Designing an antibody Fv against a HigA family antidote

The target is an addiction module HigA family antidote from Pseudomonadota: MSNSLIIKTITEDTTMMHSYPHPGEILKETVFTPLHLSVTDAAERLSMSRVALSRVLNGKAGISPDLALRLEKAGVSTARFWINLQANYDLWLARQHEQPSVRPLQATAA

The starting binder is an antibody Fv: VH: QVQLVQSGAEVKKPGASVKVSCKAFGYDFLGYGIHWVRQAPGQGLEWVGWILPEVPYTNYAQKFQGRVTMTRDTSISTAYMELSRLRSDDTAVYYCARDDMELIKLDIWGQGTMVTVSS VL: DIQMTQSPSSVSASVGDRVTIACRASESIVSFLNWYQQRPGKAPQLLIYAASTLQSGVPSRFSGSGSGTDFTLTINSLQPEDFATYYCQQSRSYPFTFGGGTKLEIK

A model of the two together, with the target as the first chain:
């Protein structure tokens, strides 16, 4: 992130409302940034389009089960880890709004 | 049974570092986050930061940025918190706690490690 | 940082009493609020998460309510083991700040 972007962001944003990191951001910060991976080269190695990978790394798309499996094959943790991380993020995101009234499907539920 | 067991009490001089361990039992260590929370004598709880052990991924409260490092050893299911350049107001009980990763709730706590910083 | 304000800072009560503890966030945390109990000399224990959901094994005399910025922990019919310090914690955004605590003392 450039110094000018950091300065502008700090002066415009008094709080960062971000309790659950996006799985793609975790992938970027823990794998891509430390290894200095180019998105183009990594997308080729992962057999996916550069645009699709870029969207994941920038938090614009989730980690699909296919990508999770490819990350495992590429030596980046396990597919189960990435799938669980994505599922928990999706649930966290869904909890940001109230759900409609729902009736039990079982007589003794609750 | 599910539990977190921490290393024993430490006495340190100002300027030193301390490394507290937190060993996990009875659950999949890599599936959960580990948070560190401290409590100065007679005071409330203060969040220090957390680690997601699998990758690892860390996030620290700004107050501790640059002085705290959280690590883990996955082969022995153990998380660590290291705090450097200690000063007297770092005297506290340091707790590790498990995060279920769903709601960021701390459902299992270690017994705490007293760290005393004195000349 | 989201500031969490608890009130009162302490309360004296008798066994059998009903006690209410308030927690206010400096901005909306939706329902991302946890309550912990800390008995003297012990680690905290999770009582309530998501503002109103009881953790497994917690007695039904404990209840939580609220959303947005104003939250309440209620203890009905106090028992001797309930004399402890209670903390709220927001879990919406880093850093995951705690309230200052409410010490519940025997009258």
């Amino acid at each position: 992130m450039s110094n000018s972007l950091i300065i502008k962001t700090i002066t415009e944003d008094t709080t960062m409302m971000h309790s659950y990191p996006h799985p793609g951001e975790i992938l970027k910060e823990t794998v891509f940034t430390p290894l200095h991976l180019s998105v183009t080269d990594a997308a080729e190695r992962l057999s996916m389009s550069r645009v699709a990978l870029s969207r994941v790394l920038n938090g614009k798309a989730g980690i699909s089960p296919d990508l999770a499996l490819r990350l495992e094959k590429a030596g980046v943790s396990t597919a189960r880890f990435w799938i669980n991380l994505q599922a928990n993020y999706d649930l966290w995101l869904a909890r940001q709004h109230e759900q409609p009234s729902v009736r039990p499907l079982q007589a003794t539920a609750a | 049974q599910v539990q977190l067991v921490q290393s024993g009490a430490e006495v340190k001089k100002p300027g030193a570092s301390v490394k507290v361990s937190c060993k996990a039992f009875g659950y999949d260590f890599l599936g959960y986050g580990i948070h560190w929370v401290r409590q100065a004598p007679g005071q409330g709880l203060e969040w220090v930061g957390w680690i997601l052990p699998e990758v690892p991924y860390t996030n620290y409260a700004q107050k501790f940025q640059g002085r705290v490092t959280m690590t883990r050893d996955t082969s022995i299911s153990t998380a660590y918190m290291e705090l450097s350049r200690l000063r007297s107001d770092d005297t506290a009980v340091y707790y590790c706690a498990r995060d279920d990763m769903e709601l960021i709730k701390l459902d299992i706590w270690g017994q705490g490690t007293m760290v005393t910083v004195s000349s | 940082d989201i500031q969490m304000t608890q009130s009162p800072s302490s309360v004296s009560a008798s066994v059998g009493d009903r006690v209410t503890i308030a927690c206010r966030a400096s901005e909306s945390i939706v329902s991302f609020l946890n309550w912990y109990q800390q008995r003297p000399g012990k680690a905290p224990q999770l009582l309530i998460y998501a503002a109103s959901t009881l953790q497994s094994g917690v007695p039904s005399r404990f209840s939580g309510s609220g959303s947005g910025t104003d939250f309440t922990l209620t203890i009905n019919s106090l028992q001797p083991e309930d004399f402890a310090t209670y903390y709220c914690q927001q879990s919406r955004s880093y850093p995951f700040t705690f309230g200052g605590g409410t010490k519940l003392e025997i009258k």

Binder residues carry the prefix H: for the heavy chain or L: for the light chain, while target residues have no prefix. Numbering runs sequentially along each chain and follows no antibody scheme. All structures and binding effects described here are computed predictions, not measurements.

The site combines helices and loops. At the start, CDR-H2 meets a largely hydrophobic target patch that includes Pro21, Ile26, Thr30, Phe81 and Trp82. CDR-H3 reaches Tyr20 and Arg95, CDR-L1 lies against Trp92, Arg95 and Gln96, and CDR-L3 follows the target loop from Met17 to Ser19. Each variant is made from, and compared with, the best design so far, called the working design.

1. Problem: What does H:Y57R, in CDR-H2, do to binding? Solution: It is predicted to weaken binding greatly. H:Tyr57 rests against target Pro21, Ile26 and Thr30, whereas the arginine variant cannot be placed on the target with confidence. A flexible, charged chain is plausibly a poor replacement for a flat ring on this mostly nonpolar surface, though there are no reliable new contacts to inspect. The tyrosine stays.

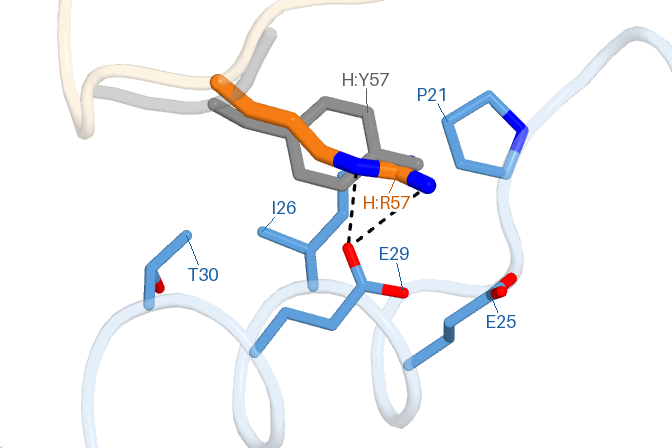
H:Y57R is shown with the old side chain in gray, the new one in orange, and target Pro21, Glu25, Ile26, Glu29 and Thr30 in blue. In every panel, a dashed line is a polar contact in that particular model; some don't hold up in repeat predictions, and the text doesn't count them.

2. Problem: How does L:S93L, in CDR-L3, fare? Solution: This variant is predicted to bind more tightly. The small, polar serine touches target Met17, while the leucine lies against His18. A larger nonpolar side chain can probably bury more surface along this target loop. L:S93L is carried forward into the working design.

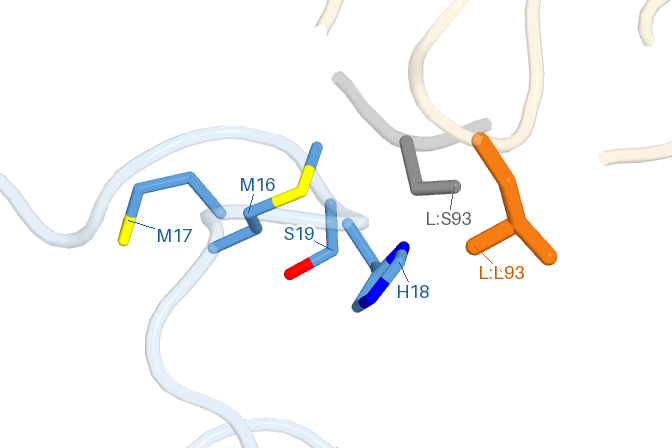
L:S93L is shown beside target Met16, Met17, His18 and Ser19.

3. Problem: What follows from H:Y57I, which exchanges the ring for a branched hydrocarbon? Solution: The substitution is predicted to be strongly deleterious. The tyrosine's fit against Pro21, Ile26 and Thr30 gives way to a complex with no dependable arrangement. Since isoleucine is nonpolar, hydrophobicity alone seems insufficient here, and shape may matter. The working design is unchanged.

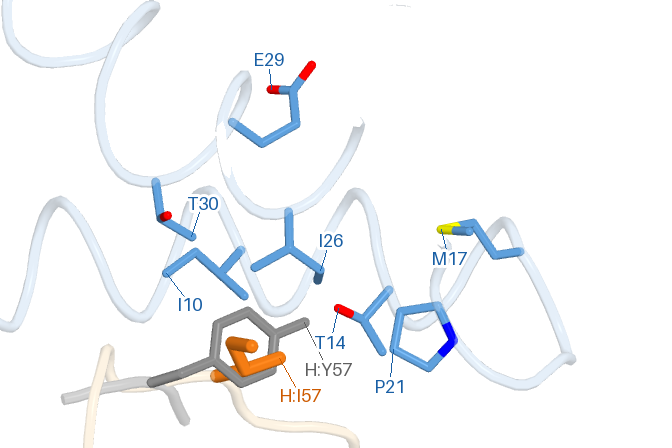
H:Y57I appears with nearby target residues, including Met17, Pro21, Ile26, Glu29 and Thr30.

4. Problem: Does H:P56T, in CDR-H2, alter binding? Solution: It is predicted to be neutral. The proline only grazes target Thr30, and threonine makes no lasting contact with the target. Proline restricts the backbone, but this loop apparently manages without that restraint. The substitution is not adopted.

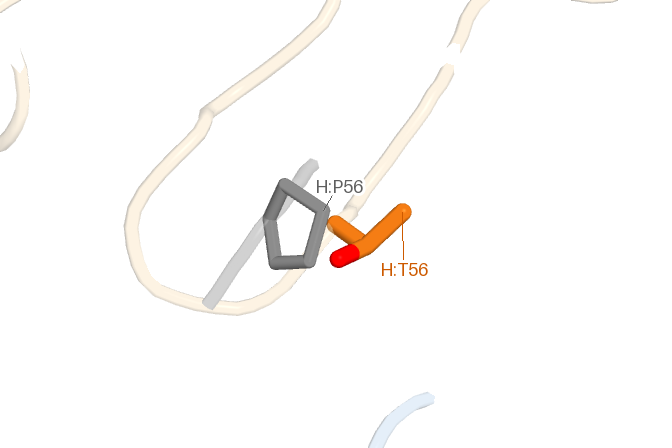
H:P56T is shown with no target residue close enough to draw.

5. Problem: What is the effect of placing a lysine in CDR-H2 with H:Y57K? Solution: By the model, the variant is far less likely to bind. Lysine forms a salt bridge with target Glu29, but the tyrosine's packing against Pro21, Ile26 and Thr30 is gone. Charged groups must shed water to pair, so the bridge probably returns too little to cover the loss of the ring. H:Tyr57 is retained.

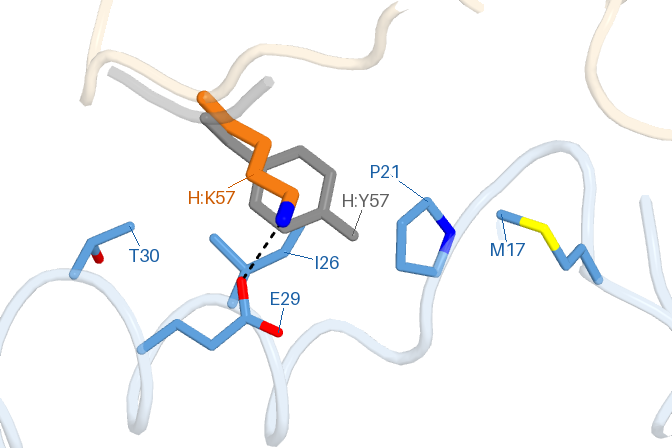
H:Y57K is drawn among target Met17, Pro21, Ile26, Glu29 and Thr30.

6. Problem: What happens when L:F96W enlarges an aromatic side chain in CDR-L3? Solution: It is predicted to strengthen binding greatly. Although L:Phe96 touches Ser19 in the starting design, it has no stable target contact in the working design, and neither does the tryptophan. The differences lie elsewhere. H:Glu102 trades its salt bridge with target Arg95 for a backbone hydrogen bond to the same residue, and H:Leu103 loses its contact with Arg95. Target Trp92 gains packing from H:Ile104 and a hydrogen bond from the backbone of L:Arg92. The larger ring may reseat CDR-L3 and CDR-H3, which usually meet near this position, but that is an inference. L:F96W joins L:S93L in the working design.

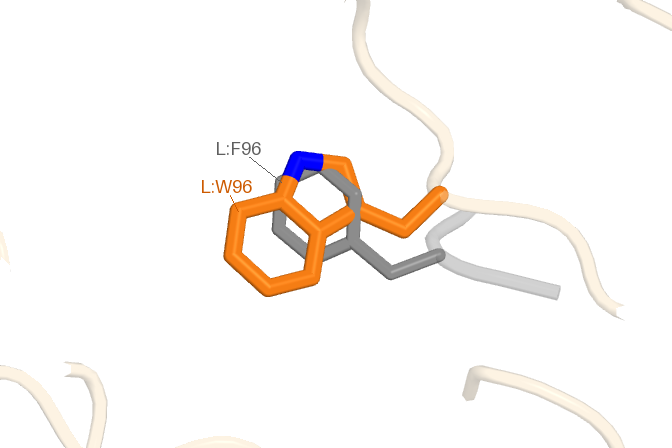
L:F96W is shown with no target residue near enough to include.

7. Problem: How does binding respond to L:F32L, in CDR-L1? Solution: The predicted effect is neutral. Phenylalanine spans target Trp92, Arg95 and Gln96, while leucine keeps only Arg95. Nearby, L:Val30 gains contact with target Glu98, which may offset the smaller footprint. The working design keeps phenylalanine.

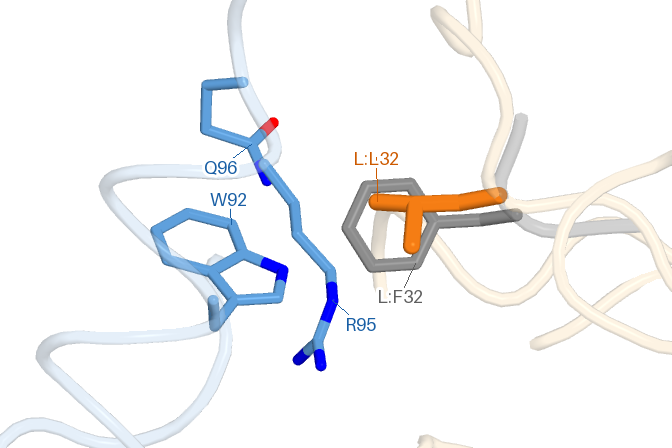
L:F32L faces target Trp92, Arg95 and Gln96.

8. Problem: What does a polar amide do in CDR-H2, as in H:P56N? Solution: The variant is predicted to bind about as tightly as the working design. Asparagine, like proline, merely brushes target Thr30, so there seems to be little interaction to gain or lose. Proline stays.

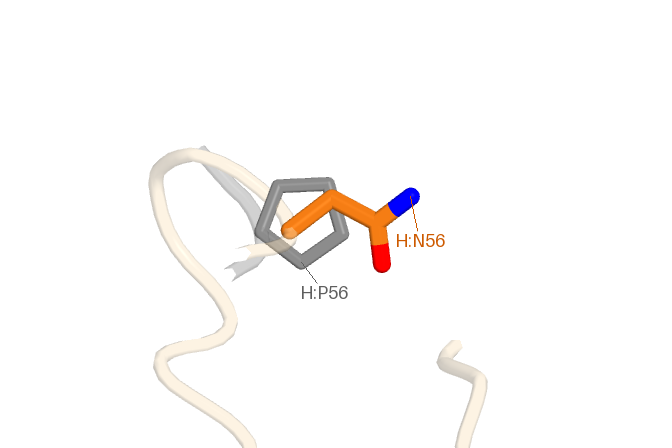
H:P56N appears without target residues, as none is close enough.

9. Problem: And if H:P56G removes that side chain altogether? Solution: By the model, binding is about as likely as before. Glycine keeps the same marginal contact with Thr30. Moving from the most constrained residue to the most flexible has little effect, which suggests that other residues set the loop's shape. The variant is set aside.

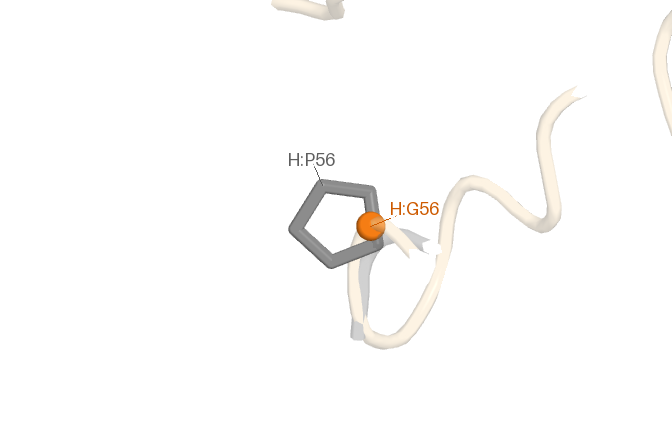
H:P56G is seen close up, with no target residue within drawing range.

10. Problem: What comes of reversing a charge in CDR-L1 with L:E27R? Solution: The reversal is predicted to be neutral. Glutamate scarcely reaches target Met17, whereas the longer arginine lies against it. Neither forms a salt bridge with the target, and the added contact is perhaps too peripheral to count. Glutamate is kept.

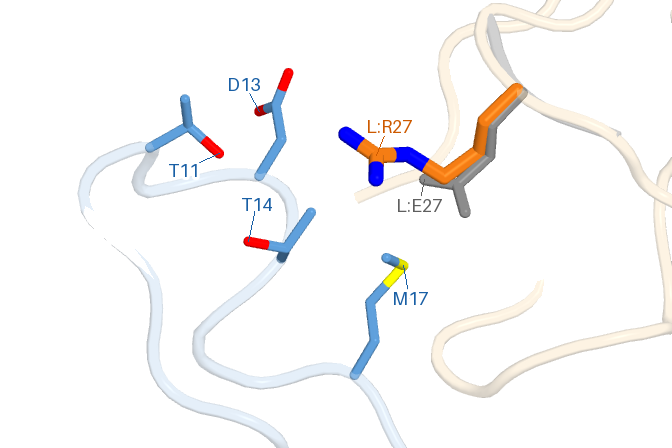
L:E27R is shown near target Thr11, Asp13, Thr14 and Met17.

11. Problem: How does H:L52N, a change of polarity at similar size in CDR-H2, turn out? Solution: The variant is predicted to bind much more weakly. Leucine presses against target Phe81, while asparagine only skims Phe81 and Leu85. H:Trp50 also loses its contact with Pro21, and the backbone hydrogen bond from L:Arg92 to target Trp92 disappears. An amide likely suits this hydrophobic surface poorly, with effects that spread across the interface. Leucine remains.

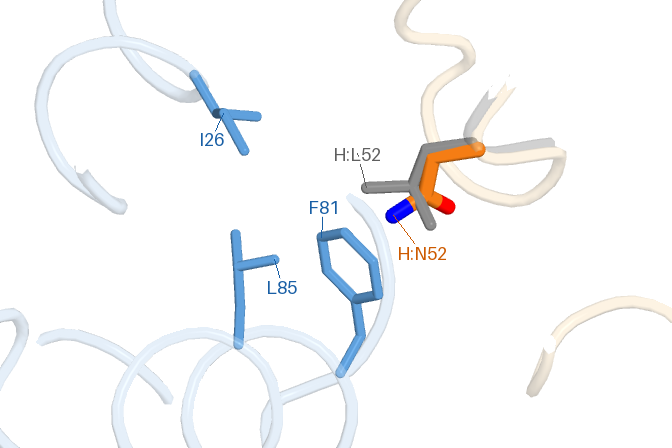
H:L52N is drawn with target Ile26, Phe81 and Leu85.

12. Problem: What does the compact, branched side chain of H:Y57V bring? Solution: It is predicted to be strongly deleterious. In place of the tyrosine's packing against Pro21, Ile26 and Thr30, valine makes glancing contact with Met17, Ile26 and Thr30, and the binder shifts on the target. H:Asn59 gains a hydrogen bond to the Met17 backbone, but L:Leu93 leaves Met17 and L:Arg92 loses its backbone hydrogen bond to Trp92. Valine appears unable to fill the space of the ring, and it is not carried forward.

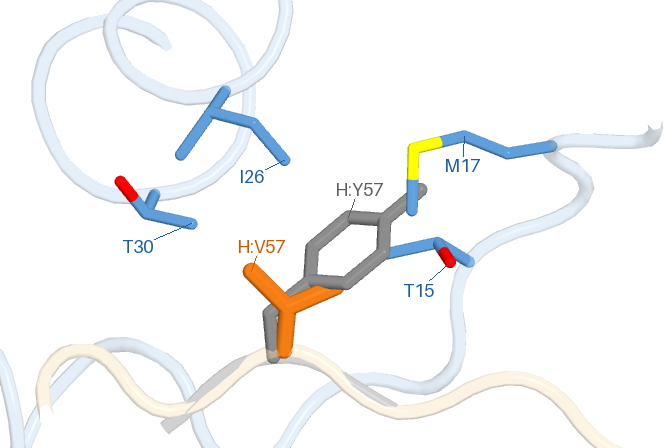
H:Y57V is shown with the old binder laid onto the new pose, beside target Thr15, Met17, Ile26 and Thr30.

13. Problem: Does the extra carbon of H:V55L, in CDR-H2, matter? Solution: Predicted binding is essentially unchanged. Valine contacts target Ile26, Thr30 and Phe81, and leucine contacts Thr30, Phe81 and Trp82. Exchanging one hydrophobic partner for another looks like an even trade. Valine stays.

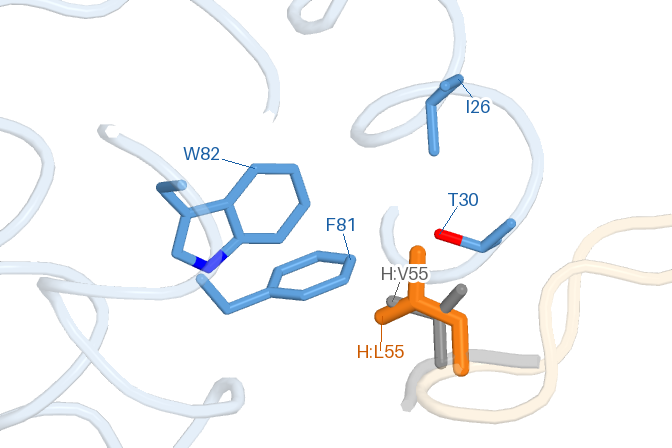
H:V55L sits among target Ile26, Thr30, Phe81 and Trp82.

14. Problem: With L:Trp96 now present, what does the reversion L:L93S do? Solution: It is predicted to weaken binding. In the current working design, leucine lies against target Ile6 and Met17, whereas serine hardly reaches His18 and Ser19. H:Tyr57 gains contact with Glu29, but H:Trp50 parts from Pro21 and the backbone hydrogen bond from L:Arg92 to Trp92 is lost. Nonpolar bulk at this position thus seems useful in this background too, and leucine is retained.

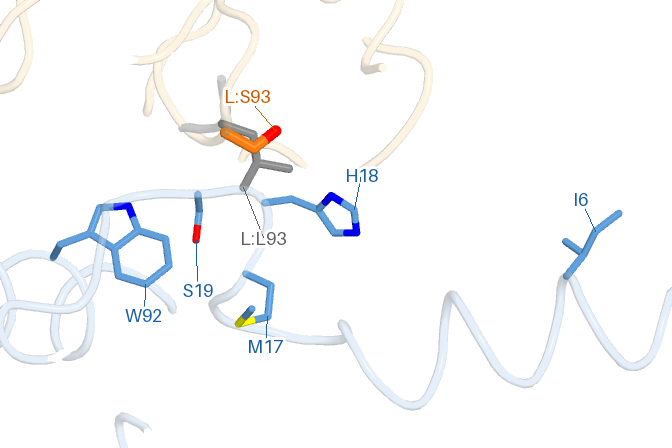
L:L93S appears with target Ile6, Met17, His18, Ser19 and Trp92.

15. Problem: What about an aromatic ring at the same position, L:L93F? Solution: This substitution is predicted to be neutral. Phenylalanine keeps the contact with target Met17, gives up Ile6, and adds Ser19 and Trp92. The position appears to favor a sizeable hydrophobic group without demanding a particular shape. The working design keeps leucine.

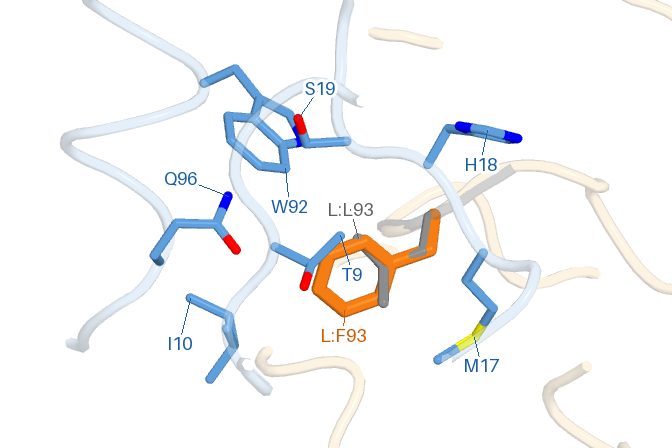
L:L93F is shown with target residues including Met17, His18, Ser19, Trp92 and Gln96.

16. Problem: How does H:Y57H, which puts an imidazole in CDR-H2, compare? Solution: By the model, the variant is about as likely to bind as the working design. Histidine preserves the packing against Pro21 and Ile26, loses Thr30, and forms a hydrogen bond with Glu29. Elsewhere, H:Met101 gains packing against target Tyr20. Set beside arginine, isoleucine, lysine and valine, this suggests that a flat aromatic ring is what the position needs. With no clear gain, tyrosine stays.

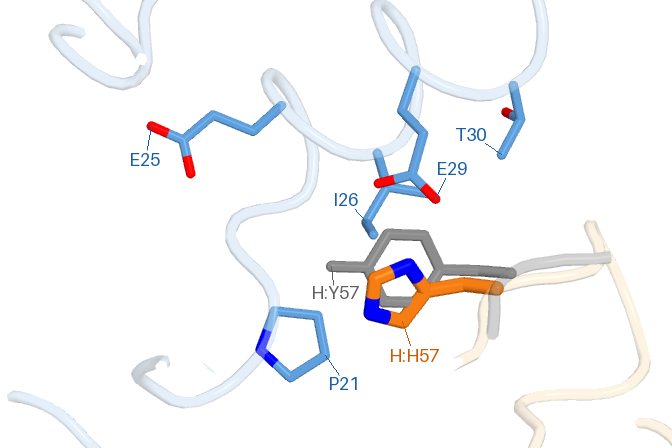
H:Y57H is drawn beside target Pro21, Glu25, Ile26, Glu29 and Thr30.

The best design overall is L:S93L+L:F96W, with this sequence: VH: QVQLVQSGAEVKKPGASVKVSCKAFGYDFLGYGIHWVRQAPGQGLEWVGWILPEVPYTNYAQKFQGRVTMTRDTSISTAYMELSRLRSDDTAVYYCARDDMELIKLDIWGQGTMVTVSS VL: DIQMTQSPSSVSASVGDRVTIACRASESIVSFLNWYQQRPGKAPQLLIYAASTLQSGVPSRFSGSGSGTDFTLTINSLQPEDFATYYCQQSRLYPWTFGGGTKLEIK

It is predicted to bind far more tightly than the starting design, and its interface is modelled with confidence.

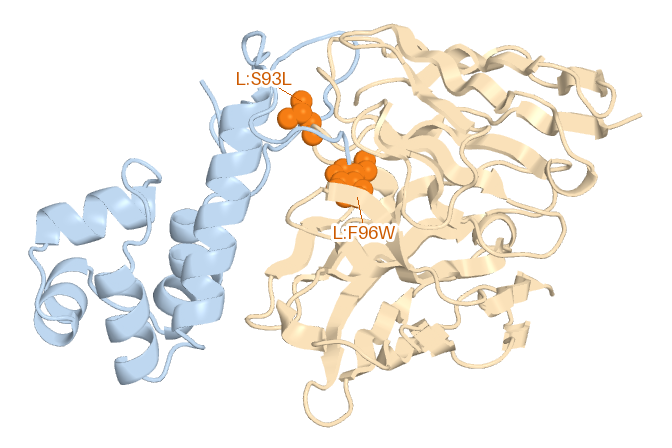
The whole final complex is shown with the target in pale blue, the binder in pale orange, and the side chains of L:S93L+L:F96W as orange spheres.

What, then, does this target want from a binder? In CDR-H2, the predictions favor an aromatic ring at H:57, either tyrosine or histidine, against target Pro21 and Ile26. They also favor nonpolar side chains around target Phe81, with leucine at H:52 and valine or leucine at H:55. In CDR-L3, they favor leucine or phenylalanine at L:93, beside Met17, and tryptophan at L:96, which seems to act indirectly.

The final model also has H:Trp50 on Pro21, H:Glu54 on Ser77 and Phe81, CDR-H3 on Tyr20, Trp92 and Arg95, L:Arg92 on Trp92 and Gln96, and L:Tyr94 on His18 and Ser19, although no variant tests these binder residues. Positions H:56, L:27 and L:32 accept the substitutions tried with little predicted effect. The predictions argue against charged or branched aliphatic replacements for the ring at H:57, even when a salt bridge forms, and against a polar amide at H:52 or a small serine at L:93.